Notes on a nanobody design run against an L7Ae-family protein domain

The target is a ribosomal protein L7Ae/L30e/S12e/Gadd45 domain-containing protein from a Tissierellia bacterium, possibly one domain of a longer chain.

Target sequence: MNSGEVWKTKVLSLLGFAAKSGNLVTGSFAVDRALKEGSIDLLLFSEETSKKTIASFLHQRDLPSAVLTDSATMSKLTGVSNRHVFAVKRGKLAEAMIKEISRR

Starting nanobody, numbered sequentially along the chain: QVQLVESGGGVVQTGDSLMLSCTVSGHTSRIYPRGWFRQTPRKQREFVAAIRGSDGSTIYGNSVKGRFTVSRDNAKNMVYLRMNSLKPEDTAVYFCAVNKLMQDLTTDPEDYHYWGQGTQVTVSS

Predicted starting complex, target first:
């Protein structure tokens, strides 16, 4: 991961808030299901997520998306381990995260 | 559904110029990077050029730097490749592609998620 980018620090903080507030779906299976149900505004991946896996999710829906950081850091912030694919539910947190990612 | 259509290919002579166009339709943000790749038989796709839609920054493959220019028209959702000083070695099928991740420009074709059908450029000696 290329560290030191301000947008990434802000997005990681918001990721933690999304997890704590019940606005984060974690794991490939749960995210796949949530995308079909429709209330997702942002896709997020760990740095370890294969390009093939990323592409498979991006082809399902045309949503804002980003690779954030290593899986260990994502686990600390979200409180779940061994997850590489995340989705942020529609709402103010997703809007804020998208705005920060778009500034880079 | 996102679709990309290349146009402007053809047969030209060594030293000629040519402009390729790529129309992007469907629901995709104009801020995503757009790239041009090319392929000849028996070779992997070669990176040609990419442009970030949001700020217009560009990168070029070493074999085309100084001869090719990538540009975009966000109002028309189009990307262009102006090819000057064409050589027989530039003969290839040229592909337009979109990178759907909000990230830095990349030369890796696996980072591009939507692709056009390609347009043939043939440069005669």
């Amino acid at each position: 991961m290329n560290s030191g980018e301000v947008w990434k620090t802000k997005v990681l903080s918001l990721l933690g808030f999304a997890a704590k507030s019940g606005n984060l779906v974690t794991g490939s299976f749960a995210v796949d299901r949530a995308l079909k149900e429709g209330s997702i505004d942002l896709l997020l991946f760990s740095e370890e997520t294969s390009k093939k896996t990323i592409a498979s999710f991006l082809h399902q829906r045309d949503l804002p998306s980003a690779v954030l950081t290593d899986s260990a850091t994502m686990s600390k912030l979200t409180g779940v381990s061994n997850r590489h694919v995340f989705a942020v539910k529609r709402g103010k947190l997703a809007e804020a995260m998208i705005k920060e990612i778009s500034r880079r | 559904q996102v679709q990309l259509v290349e146009s402007g290919g053809g047969v030209v002579q060594t030293g000629d110029s040519l402009m390729l166009s790529c129309t992007v339709s469907g629901h995709t943000s104009r801020i995503y990077p757009r790239g041009w790749f090319r392929q000849t038989p028996r070779k992997q796709r070669e990176f040609v050029a990419a442009i970030r839609g949001s700020d217009g920054s560009t990168i070029y493959g070493n074999s085309v730097k100084g001869r090719f220019t990538v540009s975009r028209d966000n109002a028309k959702n189009m990307v262009y490749l102006r090819m000057n000083s064409l050589k027989p070695e530039d003969t290839a099928v040229y592909f337009c592609a979109v990178n759907k991740l909000m990230q830095d420009l990349t030369t890796d074709p696996e980072d591009y998620h939507y692709w056009g059908q390609g347009t043939q450029v043939t440069v005669s000696s």

Every structure here, and every gain, loss or neutral effect, is a computational estimate and not a measurement.

The first mutant carries L101→R, a replacement in CDR3. According to the prediction, it binds the target worse than the working design, which at this point is the starting nanobody. The replacement trades an oily side chain for a long, positively charged one. Neither version settles into a placement on the target that the model trusts, so there are no reliable contacts to explain the drop. The working design stays as it is.

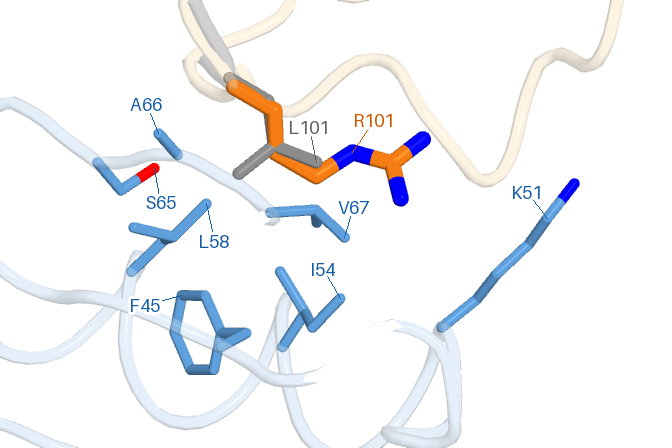
L101→R in close-up, with the old side chain in gray, the new one in orange and the target's residues, among them K51, L58 and A66, in blue. Dashes in these pictures mark polar contacts in a single prediction; the description keeps to bonds found in a majority of the models.

The next mutant combines D108→E + H113→F, both in CDR3. Modelling of the pair against the target places it below the working design. D108→E keeps the negative charge on a longer side chain, while H113→F exchanges one aromatic ring for a larger, purely oily one. Again the placement is uncertain before and after, so the contacts cannot say which replacement does the harm. Neither is kept.

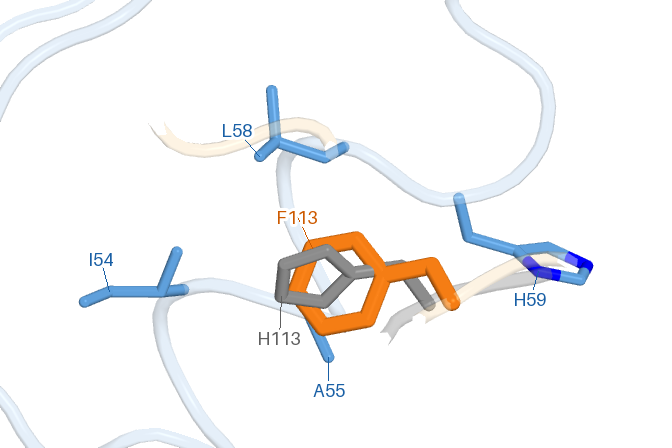
H113→F in close-up, with the target's I54, A55, L58 and H59.

The third mutant is T28→H + L101→V, one replacement in CDR1 and one in CDR3. Its effect on target engagement is a large predicted improvement over the working design. The model now trusts a placement: H28 rests against the target's P64, and V101 lies against A66 on a target strand. Valine is smaller than leucine and still oily, which may suit a spot beside a small alanine. The two replacements arrive together, however, so the gain cannot be divided between them. Both are carried forward.

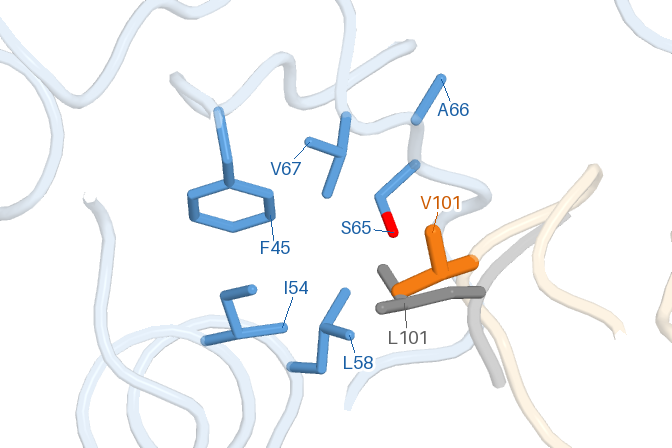
L101→V in close-up, with target residues including L58, A66 and V67.

The next mutant is Y32→L + D55→E, in CDR1 and CDR2. Under this pair, predicted interaction with the target is essentially unaffected. In the working design, Y32 hydrogen-bonds to the target's D62 and covers P64, while D55 lies against R104. After the change, L32 only grazes P64 and E55 only grazes R104. Leucine cannot make the tyrosine's hydrogen bond, but it is still oily, which may be enough beside a proline. The working design is unchanged.

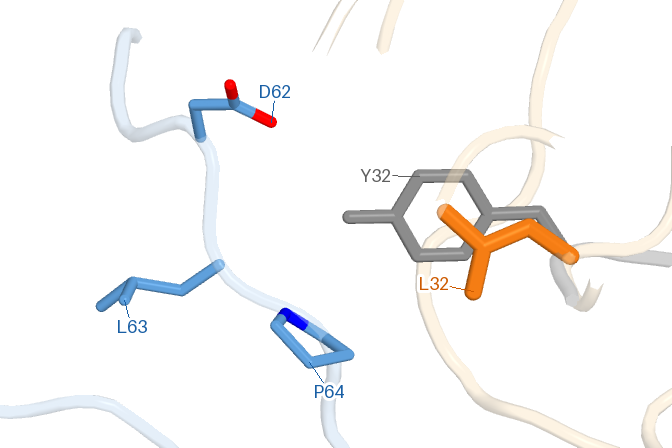
Y32→L in close-up, with the target's D62, L63 and P64.

Next comes Y32→N + M102→Y, in CDR1 and CDR3. With the working design as the baseline, this mutant is predicted to lower affinity for the target by a wide margin. Before the change, Y32 holds D62 and P64, while M102 covers the target's P64, I98 and I101 and pairs backbone to backbone with S65. Afterwards the model has no trustworthy placement for either residue. Asparagine is small and polar, a poor substitute for a ring over proline, and tyrosine is much bulkier than methionine. Either could be responsible, and neither is kept.

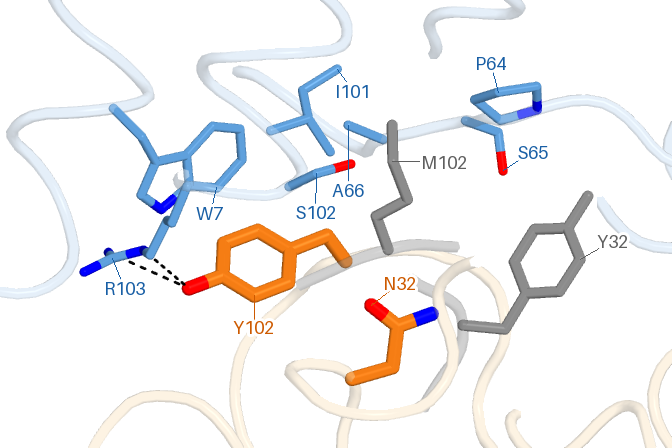
M102→Y and Y32→N in close-up, with target residues including P64, S65 and I101.

The next mutant is K100→Y + V101→F, two neighbours in CDR3. According to the prediction, it binds the target far worse than the working design. The side chain of K100 hydrogen-bonds to the backbone of the target's L58 and R61 and also lies along L58, while its own backbone bonds to S65. V101 sits against A66. None of this survives with confidence. Tyrosine lacks lysine's positive charge, and phenylalanine is much larger than valine, so both replacements are plausible culprits. Both are dropped.

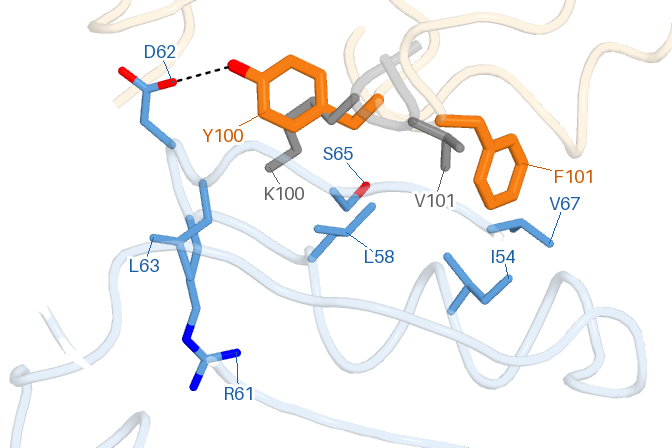
K100→Y and V101→F in close-up, with target residues including L58, R61 and S65.

The next mutant makes a single replacement, M102→I, in CDR3. Modelling against the target places it above the working design, a plain gain. I102 keeps the backbone pairing with S65 and the contacts with P64 and I101, giving up I98 for S102. Nearby, the side chain of Y32 gains a hydrogen bond to the backbone of L63, and Q103 now lies against A66, its side chain bonding to the backbone of V67 instead of I101. Isoleucine is more compact than methionine and just as oily, which probably suits this spot. M102→I joins the working design.

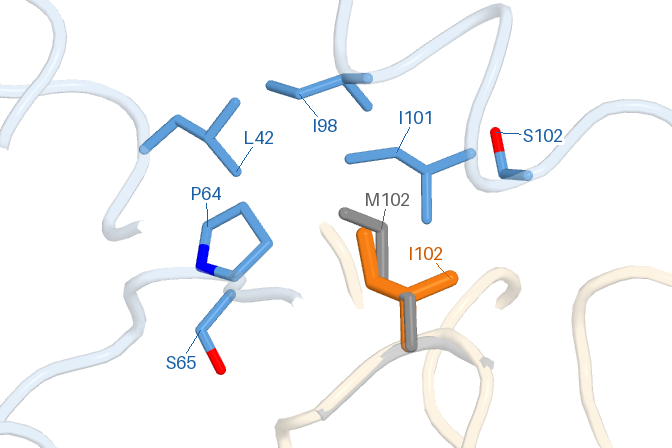
M102→I in close-up, with target residues including P64, S65, I101 and S102.

The next mutant is R34→V + G53→V, in CDR1 and CDR2. Its effect on target engagement is a predicted improvement over the working design. The contacts explain this only in part. Position 34 has no steady contact with the target before or after, and V53 merely brushes R104, where G53 touched nothing. Elsewhere, Q1 comes to rest on the target's Q60 and I31 on P64, while D55 loses R104. Both replacements are carried forward, with the credit undivided.

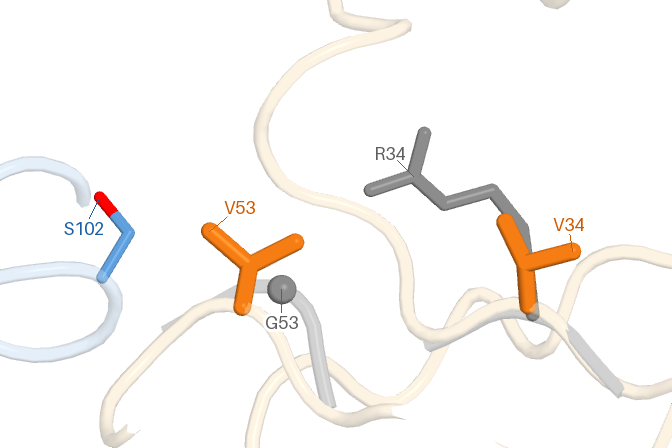
G53→V and R34→V in close-up, with the target's S102.

Next is I102→L + H113→W, both in CDR3. Under this pair, interaction with the target is predicted to be strongly disfavoured. L102 keeps everything I102 had: P64, I101 and the backbone pairing with S65. H113 had rested on the target's A55 and L58, and W113 keeps only A55. At the nanobody's other end, Q1 loses Q60, V2 loses D62, and the backbone of H27 loses its hydrogen bond to D62. Tryptophan is much bigger than histidine and may fit badly here, but the pair is not separated. The working design stands.

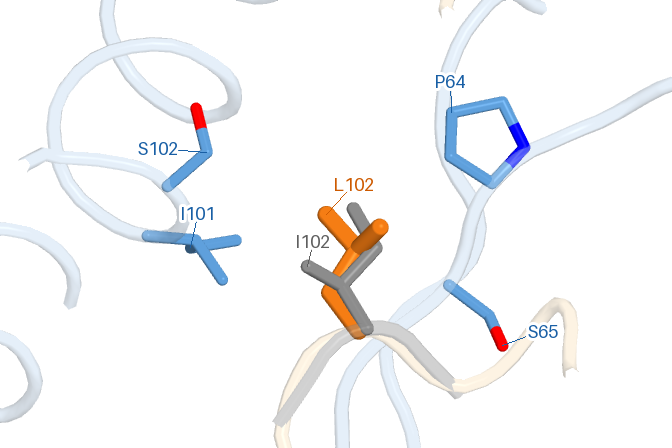
I102→L in close-up, with the target's P64, S65, I101 and S102.

The next mutant is G26→D + S54→P, in CDR1 and CDR2. With the working design as the baseline, it is predicted to lower affinity for the target. G26 only skims the target's D62, whereas D26 sits right against it, placing two negative charges side by side. H28 gains a hydrogen bond to D62, and P54 keeps the contact S54 had with S102. Repulsion between the two acids is a likely reason for the loss, though S54→P cannot be cleared. Neither is kept.

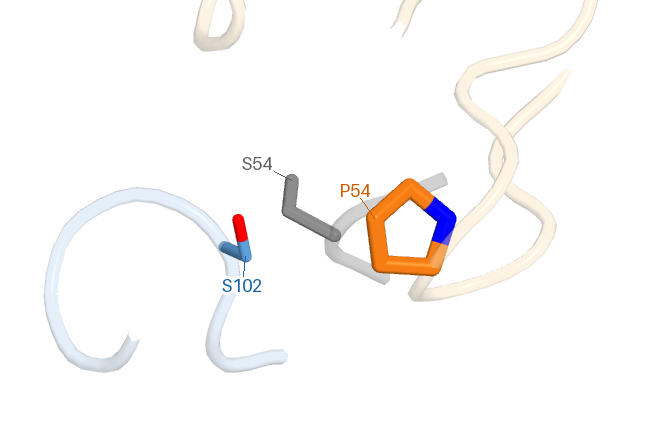
S54→P in close-up beside the target's S102, with the old nanobody laid onto the new placement.

The next mutant is H27→L + D108→E, in CDR1 and CDR3. According to the prediction, it binds the target no differently from the working design. Position 27 touches D62 through its backbone, and that hydrogen bond is present with either side chain. D108 forms a salt bridge with the target's K51, which E108 loses. D111 also pairs with K51 in the working design, which may be why the loss costs so little. The working design is unchanged.

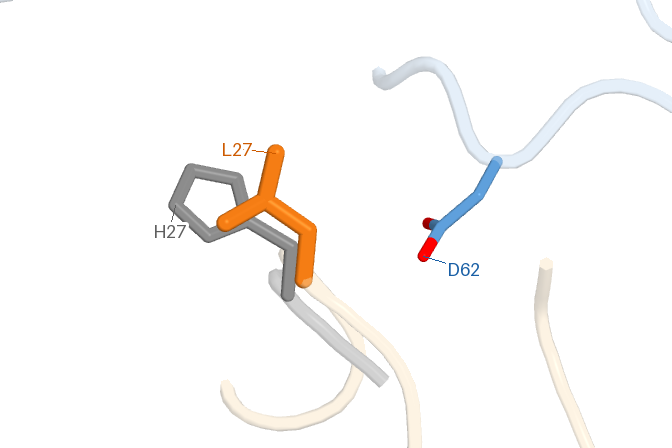
H27→L in close-up, with the target's D62.

The next mutant changes one residue, H113→Q, in CDR3. Modelling against the target places it below the working design. Q113 still touches L58 but gives up A55. The contacts of Q1 with Q60, and of V2 and the backbone of H27 with D62, disappear. In exchange, H28 reaches I98, the backbone of V53 bonds to R104, and the side chain of Q103 bonds to the backbone of I101. Glutamine has no aromatic ring, which may leave it less able to cover A55 and L58 together. Histidine stays.

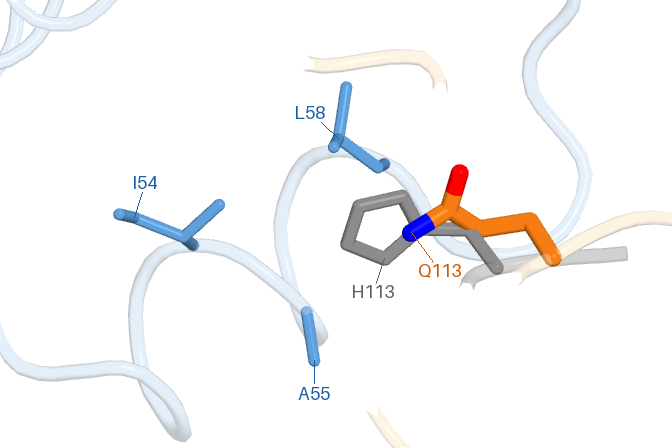
H113→Q in close-up, with the target's I54, A55 and L58.

The same replacement returns in the next mutant, R30→N + H113→Q, now with a CDR1 partner. Its effect on target engagement is a predicted reduction relative to the working design. Position 30 has no steady contact with the target in either form, and Q113 again keeps L58 and loses A55. Q1 exchanges its contact with Q60 for a backbone hydrogen bond to D62, while V2 and H27 lose D62 as before. Since H113→Q alone also falls short, it probably accounts for much of this loss. Neither is kept.

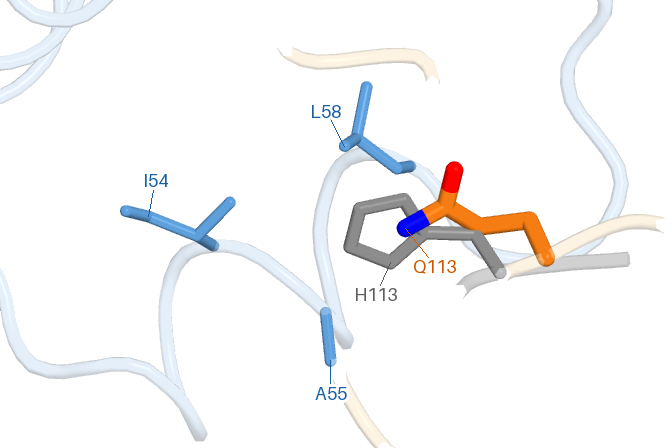
H113→Q, from the mutant that also carries R30→N, in close-up with the target's I54, A55 and L58.

Next is I31→H + G56→Q, in CDR1 and CDR2. Under this pair, predicted interaction with the target is about the same as before. I31 rests on P64, while H31 turns to I98 instead. Position 56 makes no steady contact in either form. Q1 loses Q60, the backbone of Q103 gains a hydrogen bond to R104, and the nanobody's R52 comes close to that same positively charged R104. Small gains and losses may simply offset each other. The working design is unchanged.

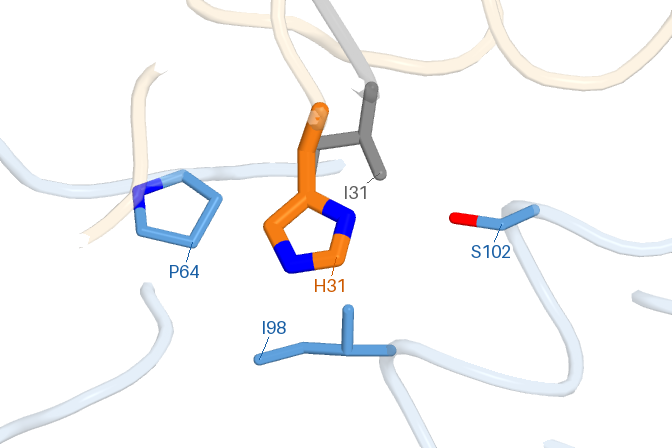
I31→H in close-up, with the target's P64, I98 and S102.

The next mutant is I102→Y + Q103→D, adjacent in CDR3. With the working design as the baseline, it is predicted to lower affinity for the target severely. I102 covers P64 and I101 and pairs with S65. Q103 lies against W7 and A66, and its side chain bonds to the backbone of V67. With both replaced, the model no longer offers a placement worth trusting. Tyrosine is bulkier than isoleucine, and aspartate brings a negative charge beside oily W7 and A66, so either may be at fault. Both are dropped.

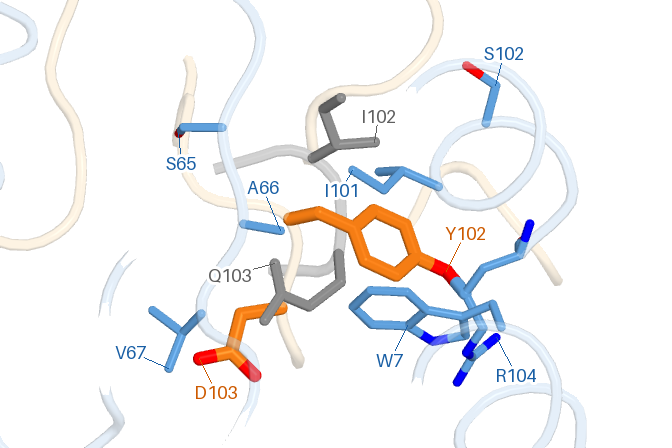
I102→Y and Q103→D in close-up, with target residues including W7, S65, A66 and I101.

The next mutant carries R30→N by itself, in CDR1. According to the prediction, it binds the target no differently from the working design. Neither the long, charged arginine nor the short, neutral asparagine makes steady contact with the target, which fits the flat result. It also supports the reading that H113→Q, not R30→N, weakens the earlier pair. The working design keeps R30.

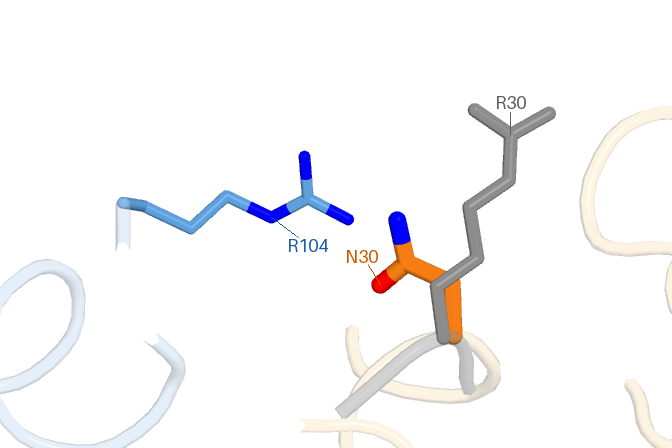
R30→N in close-up, with the target's R104.

The next mutant is Y32→N alone, in CDR1. Modelling against the target places it far below the working design. Y32 bonds to D62 and to the backbone of L63, and covers L63 and P64. N32 holds none of these, and the whole nanobody shifts on the target. K100 now forms a salt bridge with D62, and V101 moves to L58 and V67, but Q1, V2 and H27 lose their contacts. Asparagine is probably too small and polar to cover L63 and P64. Y32 stays.

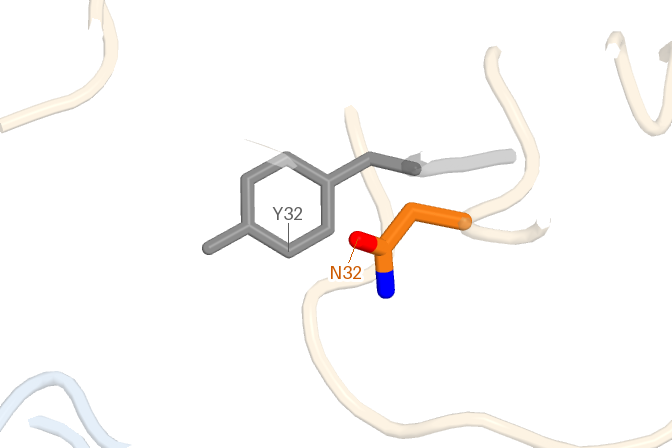
Y32→N in close-up, with the old nanobody laid onto the new placement and no target residue close enough to be drawn.

The best design overall is therefore the starting nanobody with T28→H, L101→V, M102→I, R34→V and G53→V. It is predicted to be far better than the start, with a confidently modelled interface.

Final design: QVQLVESGGGVVQTGDSLMLSCTVSGHHSRIYPVGWFRQTPRKQREFVAAIRVSDGSTIYGNSVKGRFTVSRDNAKNMVYLRMNSLKPEDTAVYFCAVNKVIQDLTTDPEDYHYWGQGTQVTVSS

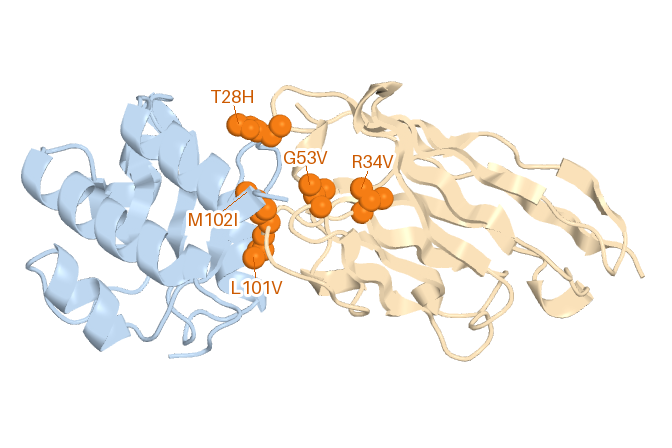
The whole final complex, with the target in pale blue, the nanobody in pale orange and the side chains that differ from the start as orange spheres.

What does this target want from a binder? The predictions favor a CDR3 that runs along the target's strand from S65 to V67. Position 100 appears to want lysine, which reaches the backbone of L58 and R61, though it is tested only alongside V101→F. Position 101 favors a small oily residue: valine arrives with the largest gain, in company with H28, while arginine alone and phenylalanine in a pair both do worse. Position 102 favors isoleucine, which beats methionine on its own. Leucine and tyrosine appear there only in losing pairs, so the case against them is weaker. Q103 suits W7, A66 and V67, but its one replacement, aspartate, is also tested in a pair.

Around the target's loop from Q60 to P64, position 32 matters most. The predictions favor tyrosine, leucine seems tolerable, and asparagine is costly even alone. A negative charge at position 26, near D62, is best avoided, with the caution that it is tried only beside S54→P. At the helix surface of A55 and L58, histidine at 113 is favored: glutamine loses ground alone, and phenylalanine and tryptophan do so in pairs. Acids at 108 and 111 suit K51, though the 108 contact looks dispensable and 111 is never varied.

Position 30 tolerates change, and 27 and 31 appear to as well, which makes them reasonable places to adjust other properties. Valines at 34 and 53 are favored as a pair, for reasons the contacts leave mostly open.